# Side-chain substitutions in a minibinder against 4-hydroxy-4-methyl-2-oxoglutarate aldolase

The target was 4-hydroxy-4-methyl-2-oxoglutarate aldolase from unclassified Betaproteobacteria.

Target sequence: MTMFKTADLYDAHGDQVHVLAPMLRHFGGTQRFCGTIATLAVYEDNLLVHEQLKEPGKGRVIVIDGAGSLRAAIVGDILAQRAKDMGYVGFVINGCVRDVADCARIEIGLMAIAANPTRPKKKGFGERALPLAFGGVKFVPGDWLYADEDGVLVCARKLV

Starting binder sequence: DDDDDDDDRDDREEDRDDRRLLPTIRNNKRKQRKLFSLFDDPELGERVLKAIDRLEAEVERRIRRNRRRR

The predicted pose of the binder on its target:
Amino acid sequence: MTMFKTADLYDAHGDQVHVLAPMLRHFGGTQRFCGTIATLAVYEDNLLVHEQLKEPGKGRVIVIDGAGSLRAAIVGDILAQRAKDMGYVGFVINGCVRDVADCARIEIGLMAIAANPTRPKKKGFGERALPLAFGGVKFVPGDWLYADEDGVLVCARKLV
Amino acid sequence: DDDDDDDDRDDREEDRDDRRLLPTIRNNKRKQRKLFSLFDDPELGERVLKAIDRLEAEVERRIRRNRRRR
Repeated sequence: MTMFKTADLYDAHGDQVHVLAPMLRHFGGTQRFCGTIATLAVYEDNLLVHEQLKEPGKGRVIVIDGAGSLRAAIVGDILAQRAKDMGYVGFVINGCVRDVADCARIEIGLMAIAANPTRPKKKGFGERALPLAFGGVKFVPGDWLYADEDGVLVCARKLV
Repeated sequence: DDDDDDDDRDDREEDRDDRRLLPTIRNNKRKQRKLFSLFDDPELGERVLKAIDRLEAEVERRIRRNRRRR
């Protein structure tokens, strides 16, 4: 793993990187991770997360836009573990997570707004592979995401 | 565990869920329109808004079906 710091990447590549507004916390067992983006837009529902995780992770980061809802969690420890087992390196979630004590023991990135014990629905509301926008940043499938303790950067090209 | 089984929900619970979700979908459409306008990316914005419109229409259809059954 190439050791990077988001602050160093910003200093080196400023005009090409986009910084996510400071709106997320770390809940996973790792706080430094990077990869290309796979996207999910969901509405208090995690069926599409289950569907995404049928695909090999290939070192990708799953970015989930929960449409600003804080009423239910989207991901818990079971899906976080499954994502790790499938070869994903992390989640970046505009929304909530659950089972956070267990999530903290899983060696995957997991950034979200907050914990919420409420279970999501499983109706499939949403879409995969859609461009996302939240926190002042676009998340386009295939772009690169870099996360650490200072935050999240997105760039159209690989930086390290 | 991971929400694999939810067969026991009744039609009233689903109707309440659908009605509650509609404002969230509409608010998200408004936010996405604004964000993609600021990014100056109308083609990506149109793709996103069309996807949200499809979902809104589906949820509206479900709500209308449930009311007619009552």

All structures and effects on binding were computational predictions, not measurements.

## 1. Asp17Gln

Asp17Gln, in the binder's first helix, was predicted to leave the strength of the complex essentially unchanged. Glutamine still lay against target Lys121 but exchanged the salt bridge with it for a hydrogen bond to target Lys123, which may have compensated. The starting design remained the incumbent.

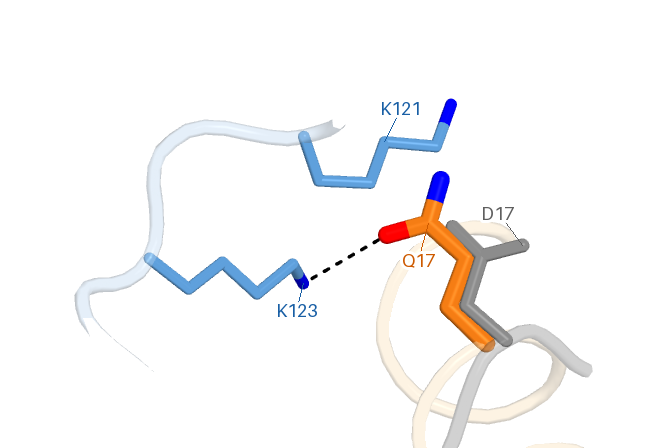
Asp17Gln beside target Lys121 and Lys123, with the old side chain gray, the new one orange and target residues blue. Each close-up shows one of several predicted models, with close polar atoms joined by dashes; a bond that most other predictions lack is treated as absent in the text.

## 2. Asp2Lys

Asp2Lys seemed not to matter for predicted binding. Neither charge at this N-terminal loop position engaged the target steadily. Binder Asp17 lost its salt bridge to target Lys121, again suggesting that this pairing was dispensable.

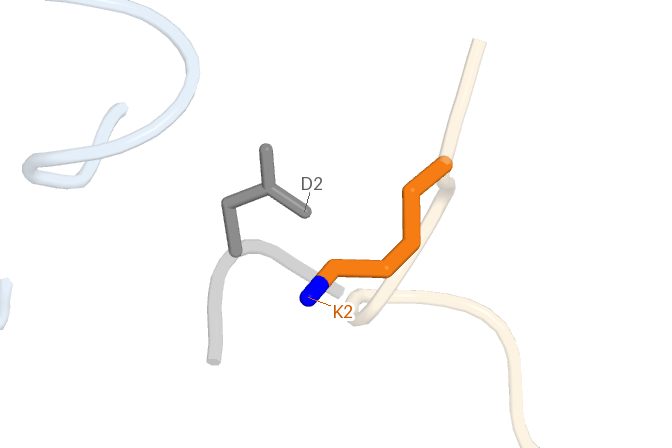
Asp2Lys, with the old binder laid onto the new pose and no target residue near enough to draw.

## 3. Asp17Glu + Phe36Met + Ile52Leu + Arg54Ser

In modelled binding, Asp17Glu + Phe36Met + Ile52Leu + Arg54Ser was a large step backward, and the candidate could not be placed reliably. In the incumbent, Phe36 rested on target Ala133 and Lys138, while Arg54 paired with target Glu127. Losing the ring or the charge could have contributed, but neither change was isolated.

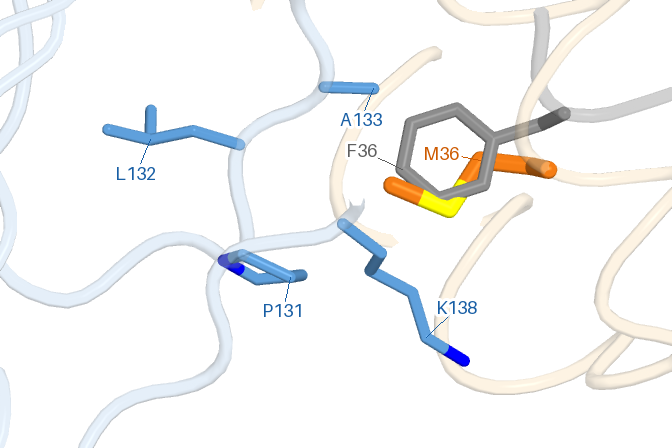
Phe36Met with target Pro131, Leu132, Ala133 and Lys138.

## 4. Leu21Phe + Lys31Arg + Val48Ile + Leu55Phe

With Leu21Phe + Lys31Arg + Val48Ile + Leu55Phe introduced, computed affinity fell sharply, and no dependable binding mode emerged. Both binder leucines had contacted target Tyr43 and Phe125, and binder Val48 had met target Leu130 and Pro131. Enlarging them together may have crowded the interface.

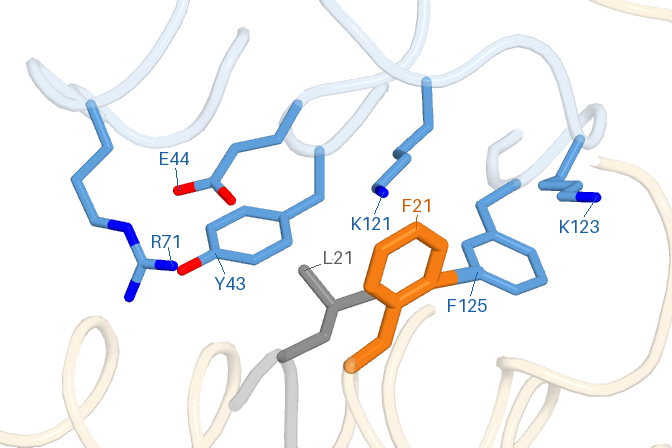
Leu21Phe with target Tyr43, Glu44, Arg71, Lys121, Lys123 and Phe125.

## 5. Asp4Glu

With Asp4Glu, the target was expected to be held about equally tightly. The loop aspartate had only grazed target Lys122, and glutamate kept its charge without finding a lasting partner.

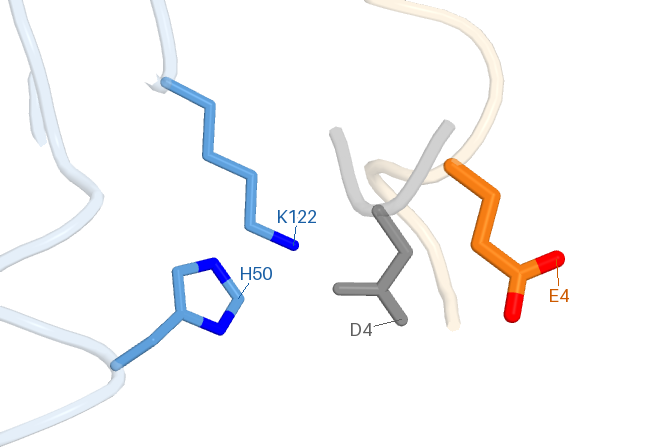
Asp4Glu with target His50 and Lys122.

## 6. Leu21Ala + Ile25Val

Leu21Ala + Ile25Val was predicted to weaken the complex greatly, leaving the binder's placement uncertain. Both first-helix residues had leaned on target Tyr43. Shortening them together, with no added bulk nearby, probably left that ring poorly covered.

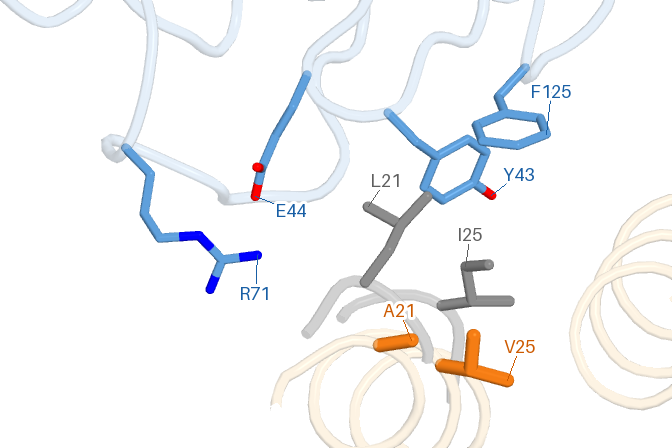
Leu21Ala + Ile25Val laid onto the earlier pose, with target Tyr43, Glu44, Arg71 and Phe125.

## 7. Asp3Glu + Arg62Phe

Asp3Glu + Arg62Phe seemed to hurt modelled binding severely and gave no trustworthy pose. Binder Asp3 had merely brushed target Lys122, while Arg62, in the binder's second helix, lay on target Phe125 near the like-charged Lys123. Phenylalanine might have suited that setting, so the contacts did not explain the loss.

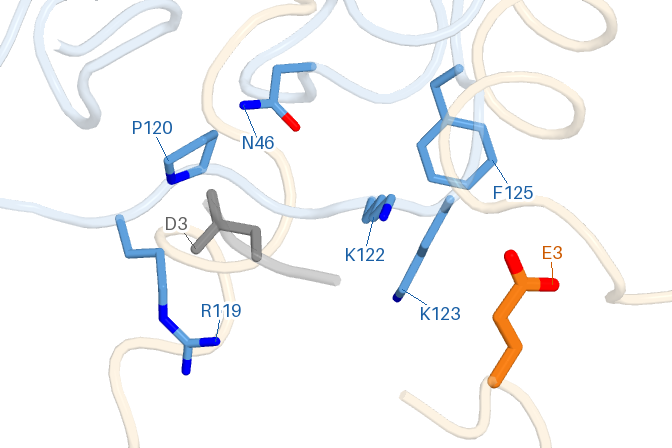
Asp3Glu laid onto the earlier pose, with target Asn46, Arg119, Pro120, Lys122, Lys123 and Phe125.

## 8. Phe36Trp

In predicted binding, Phe36Trp was an improvement over the incumbent and replaced it. The tryptophan, in the first helix, kept the contacts with target Ala133 and Lys138 and also reached Pro131. Its broader ring presumably buried more of this largely nonpolar stretch.

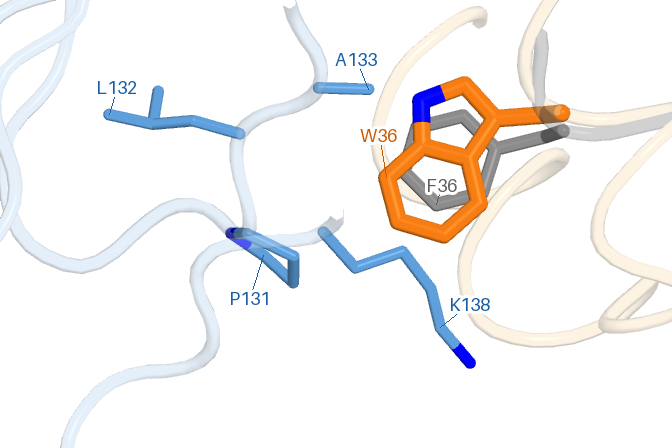
Phe36Trp with target Pro131, Leu132, Ala133 and Lys138.

## 9. Glu14Lys + Leu21Phe + Ala51Phe + Leu55Gly

With Glu14Lys + Leu21Phe + Ala51Phe + Leu55Gly introduced, computed affinity dropped steeply. Binder Phe51 spread from target Leu130 to residues including Tyr43 and Phe125, which binder Gly55 had nearly vacated. The pose shifted, and hydrogen bonds to target Arg71 and Tyr43 disappeared. The new rings may have displaced the binder, and glycine may have loosened its second helix.

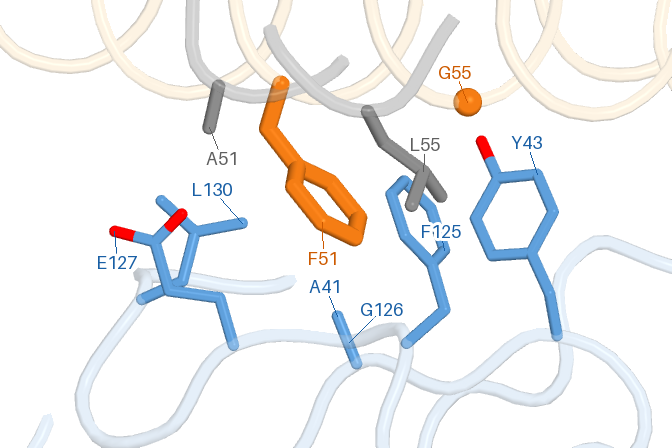
Ala51Phe + Leu55Gly with target Ala41, Tyr43, Phe125, Gly126, Glu127 and Leu130.

## 10. Thr24His

A binder carrying Thr24His was expected to hold the target about as tightly as the incumbent. This first-helix position gave up a hydrogen bond to target Arg71 and settled against target Ala67 and Ser69, apparently an even exchange. It was not retained.

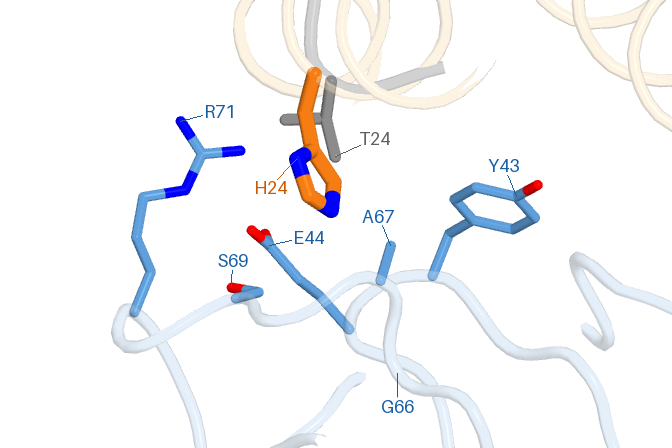
Thr24His with target Tyr43, Glu44, Gly66, Ala67, Ser69 and Arg71.

## 11. Arg62Glu

Arg62Glu was predicted to leave the complex about as strong, and the incumbent stood. Glutamate turned the like-charge approach to target Lys123 into a salt bridge while staying against target Phe125. The cost of shedding water may have offset the new attraction.

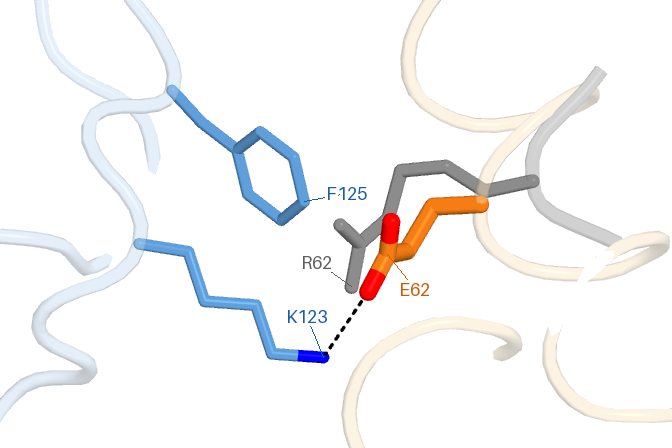
Arg62Glu with target Lys123 and Phe125.

## 12. Gln32Phe + Arg54Lys

Gln32Phe + Arg54Lys appeared very damaging to computed binding. Binder Phe32 touched target Ala133 but could not reproduce glutamine's hydrogen bond to its backbone. Binder Lys54, although still positive, lost the salt bridge to target Glu127, perhaps for lack of arginine's reach. Either polar loss could have been responsible.

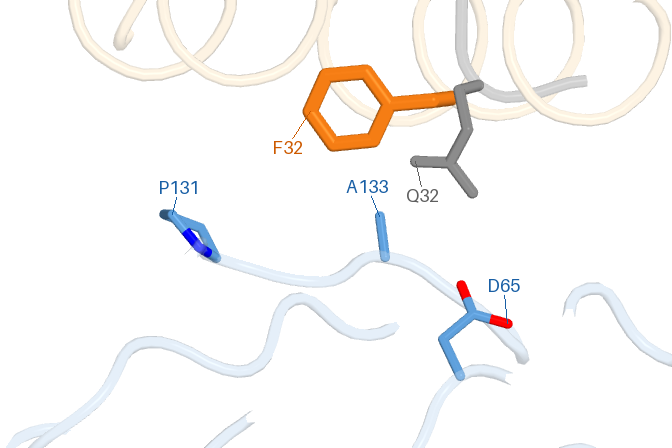
Gln32Phe with target Asp65, Pro131 and Ala133.

## 13. Thr24Gly + Leu44Gly

In modelled binding, Thr24Gly + Leu44Gly improved on the incumbent, and both substitutions were carried forward. Binder position 24 lost its hydrogen bond to target Arg71, and position 44, in the second helix, nearly lost touch with target Pro131. Meanwhile, target Lys121 gained a salt bridge with binder Asp18 and contact with binder Leu21. This rearrangement may have helped, but the contacts gave no clear explanation.

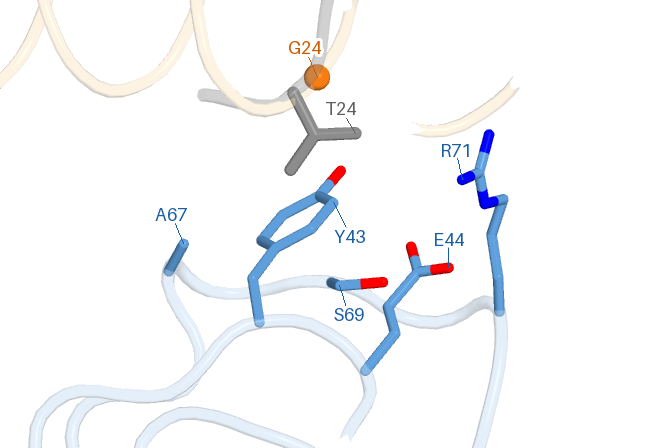
Thr24Gly with target Tyr43, Glu44, Ala67, Ser69 and Arg71.

## 14. Ser37Ala

With Ser37Ala introduced, predicted affinity fell far, and the binder had no reliable placement. This first-helix serine had made no persistent contact with the target, and alanine normally suits helices, so the result was unexplained.

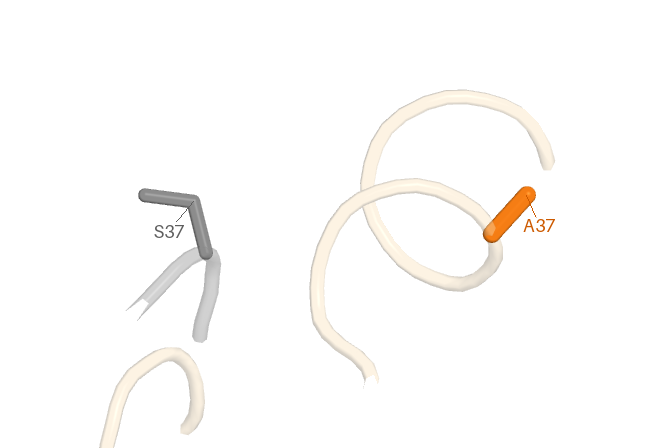
Ser37Ala laid onto the earlier pose, with no target residue near enough to draw.

## 15. Asp8Glu + Leu21Ala + Asn28Trp + Leu35Ile

With Asp8Glu + Leu21Ala + Asn28Trp + Leu35Ile, the target was expected to be held more tightly, and this candidate became the incumbent. Where binder Asn28 had met only target Ala67, tryptophan also covered Ala41, Val42, Tyr43 and Asp65. Binder Ala21 retained only target Tyr43, binder Ile35 stayed on target Ala133, and binder Glu8 had no steady partner.

The large ring plausibly offset the smaller residue at position 21, which had fared badly alongside Ile25Val, although no candidate isolated its effect.

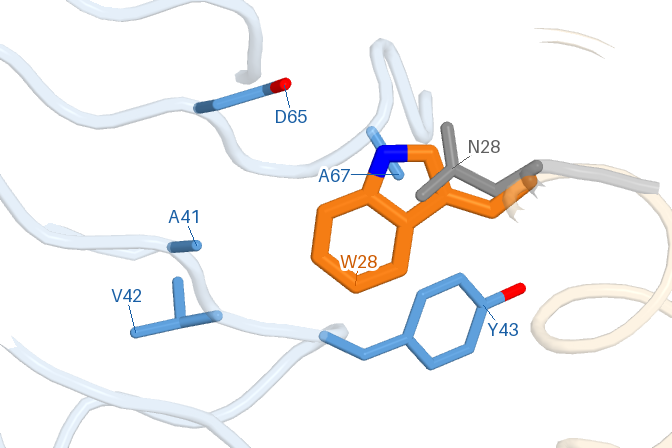
Asn28Trp with target Ala41, Val42, Tyr43, Asp65 and Ala67.

## 16. Arg9Glu + Glu13Arg + Lys31Asn + Gly44Ala

Arg9Glu + Glu13Arg + Lys31Asn + Gly44Ala was predicted to leave binding much as it was and was not adopted. The new residues at 9, 13 and 31 made no sustained target contact. Binder Ala44 restored packing against target Pro131, while binder Trp28 lost target Asp65, changes that may have been minor or have cancelled out.

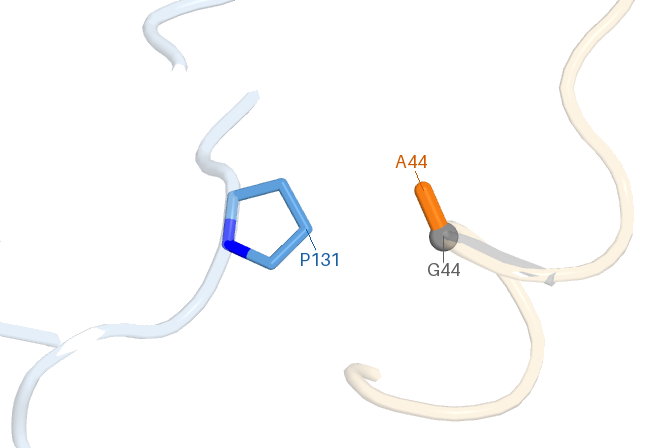
Gly44Ala with target Pro131.

## 17. Glu14Leu + Arg47Phe

Glu14Leu + Arg47Phe seemed to impair modelled binding heavily. In the binder's second helix, Phe47 lay against target Leu130 and Pro131 but forfeited arginine's hydrogen bond to the backbone of target Ala129. Packing on target Ala133 and Glu127 also diminished. These losses may have outweighed a new backbone hydrogen bond between binder Leu14 and target Lys123.

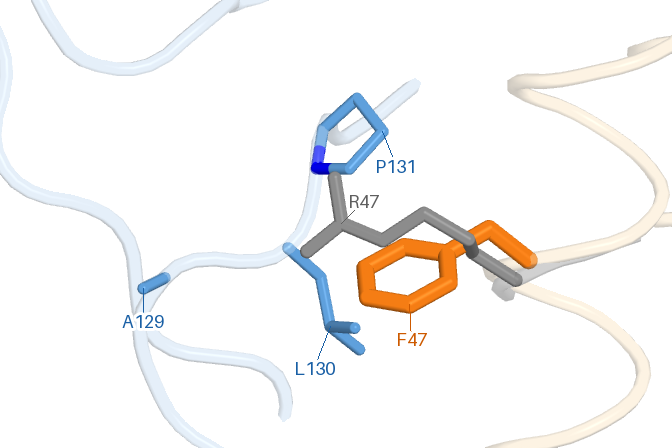
Arg47Phe with target Ala129, Leu130 and Pro131.

## 18. Asp3Leu + Asp18Trp + Asp41Trp + Leu55Tyr

In computed binding, Asp3Leu + Asp18Trp + Asp41Trp + Leu55Tyr was a major step back from the incumbent. The tryptophans found surfaces to rest on but removed the salt bridges from binder Asp18 and Asp41 to target Lys123 and Lys138, respectively. Binder Tyr55 left target Phe125 and hydrogen-bonded to the backbone of target Ala41 and Glu127. The new contacts apparently could not replace the old.

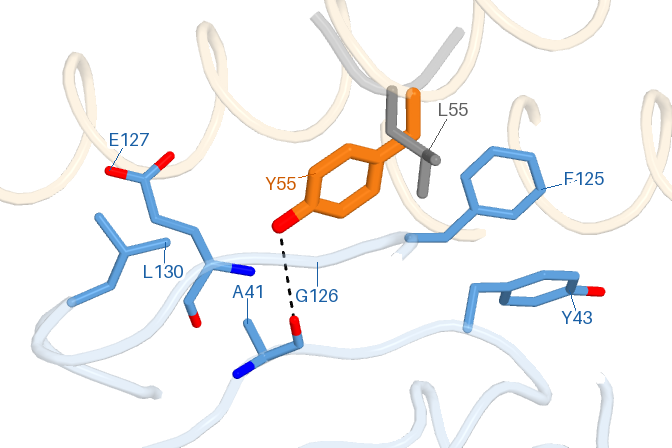
Leu55Tyr with target Ala41, Tyr43, Phe125, Gly126, Glu127 and Leu130.

## 19. Lys50Gly

With Lys50Gly, the target was expected to be held about as firmly, so the incumbent was kept. Neither residue at this second-helix position engaged the target consistently.

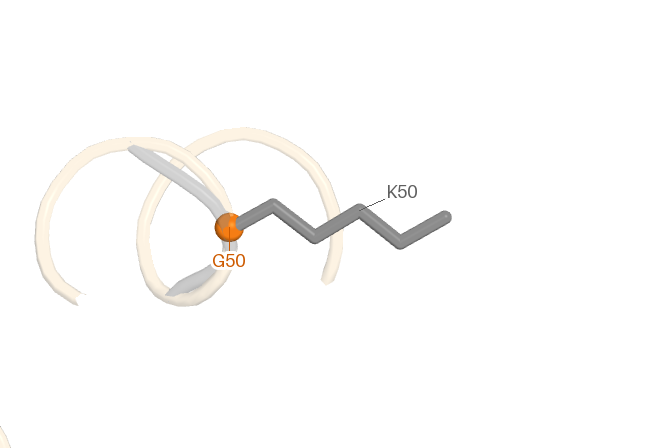
Lys50Gly, with no target residue near enough to draw.

## The resulting design and the target's preferences

The best design combined Asp8Glu + Leu21Ala + Thr24Gly + Asn28Trp + Leu35Ile + Phe36Trp + Leu44Gly. It was predicted to bind far better than the starting design, with a confidently modelled interface.

Final binder sequence: DDDDDDDERDDREEDRDDRRALPGIRNWKRKQRKIWSLFDDPEGGERVLKAIDRLEAEVERRIRRNRRRR

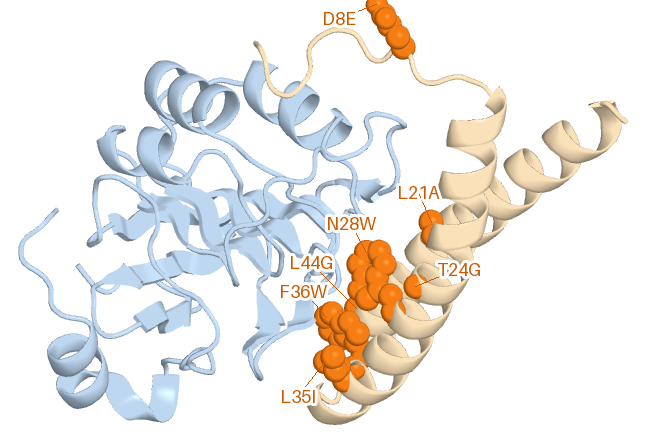
The final complex, with the target pale blue, the binder pale orange and side chains that differ from the start as orange spheres.

The predictions favored broad aromatic side chains on the binder's first helix. Tryptophan at 36, over target Pro131 to Ala133 and Lys138, was the only gain isolated by a single substitution. Tryptophan at 28, over target Ala41 to Tyr43 and Ala67, was supported only in combination. Around them, nonpolar binder residues completed the surface: Ile25 on target Tyr43, Ile35 and Phe39 on target Ala133, Val48 and Ala51 on target Pro131 and Leu130, and Leu55 and Val59 on target Phe125.

The favored designs also kept polar partners: binder Asp18, Asp41 and Arg54 opposite target Lys123, Lys138 and Glu127, and binder Gln32 and Arg47 hydrogen-bonded to the target backbone. Candidates that replaced these had much poorer predicted binding, although each carried other substitutions.

The predictions argued against enlarging several packed residues among binder positions 21, 48, 51 and 55 at once, against shortening 21 and 25 together, and, for unclear reasons, against Ser37Ala and Asp3Glu + Arg62Phe. Binder positions 24 and 44, by contrast, needed no side chain to sustain the modelled interface.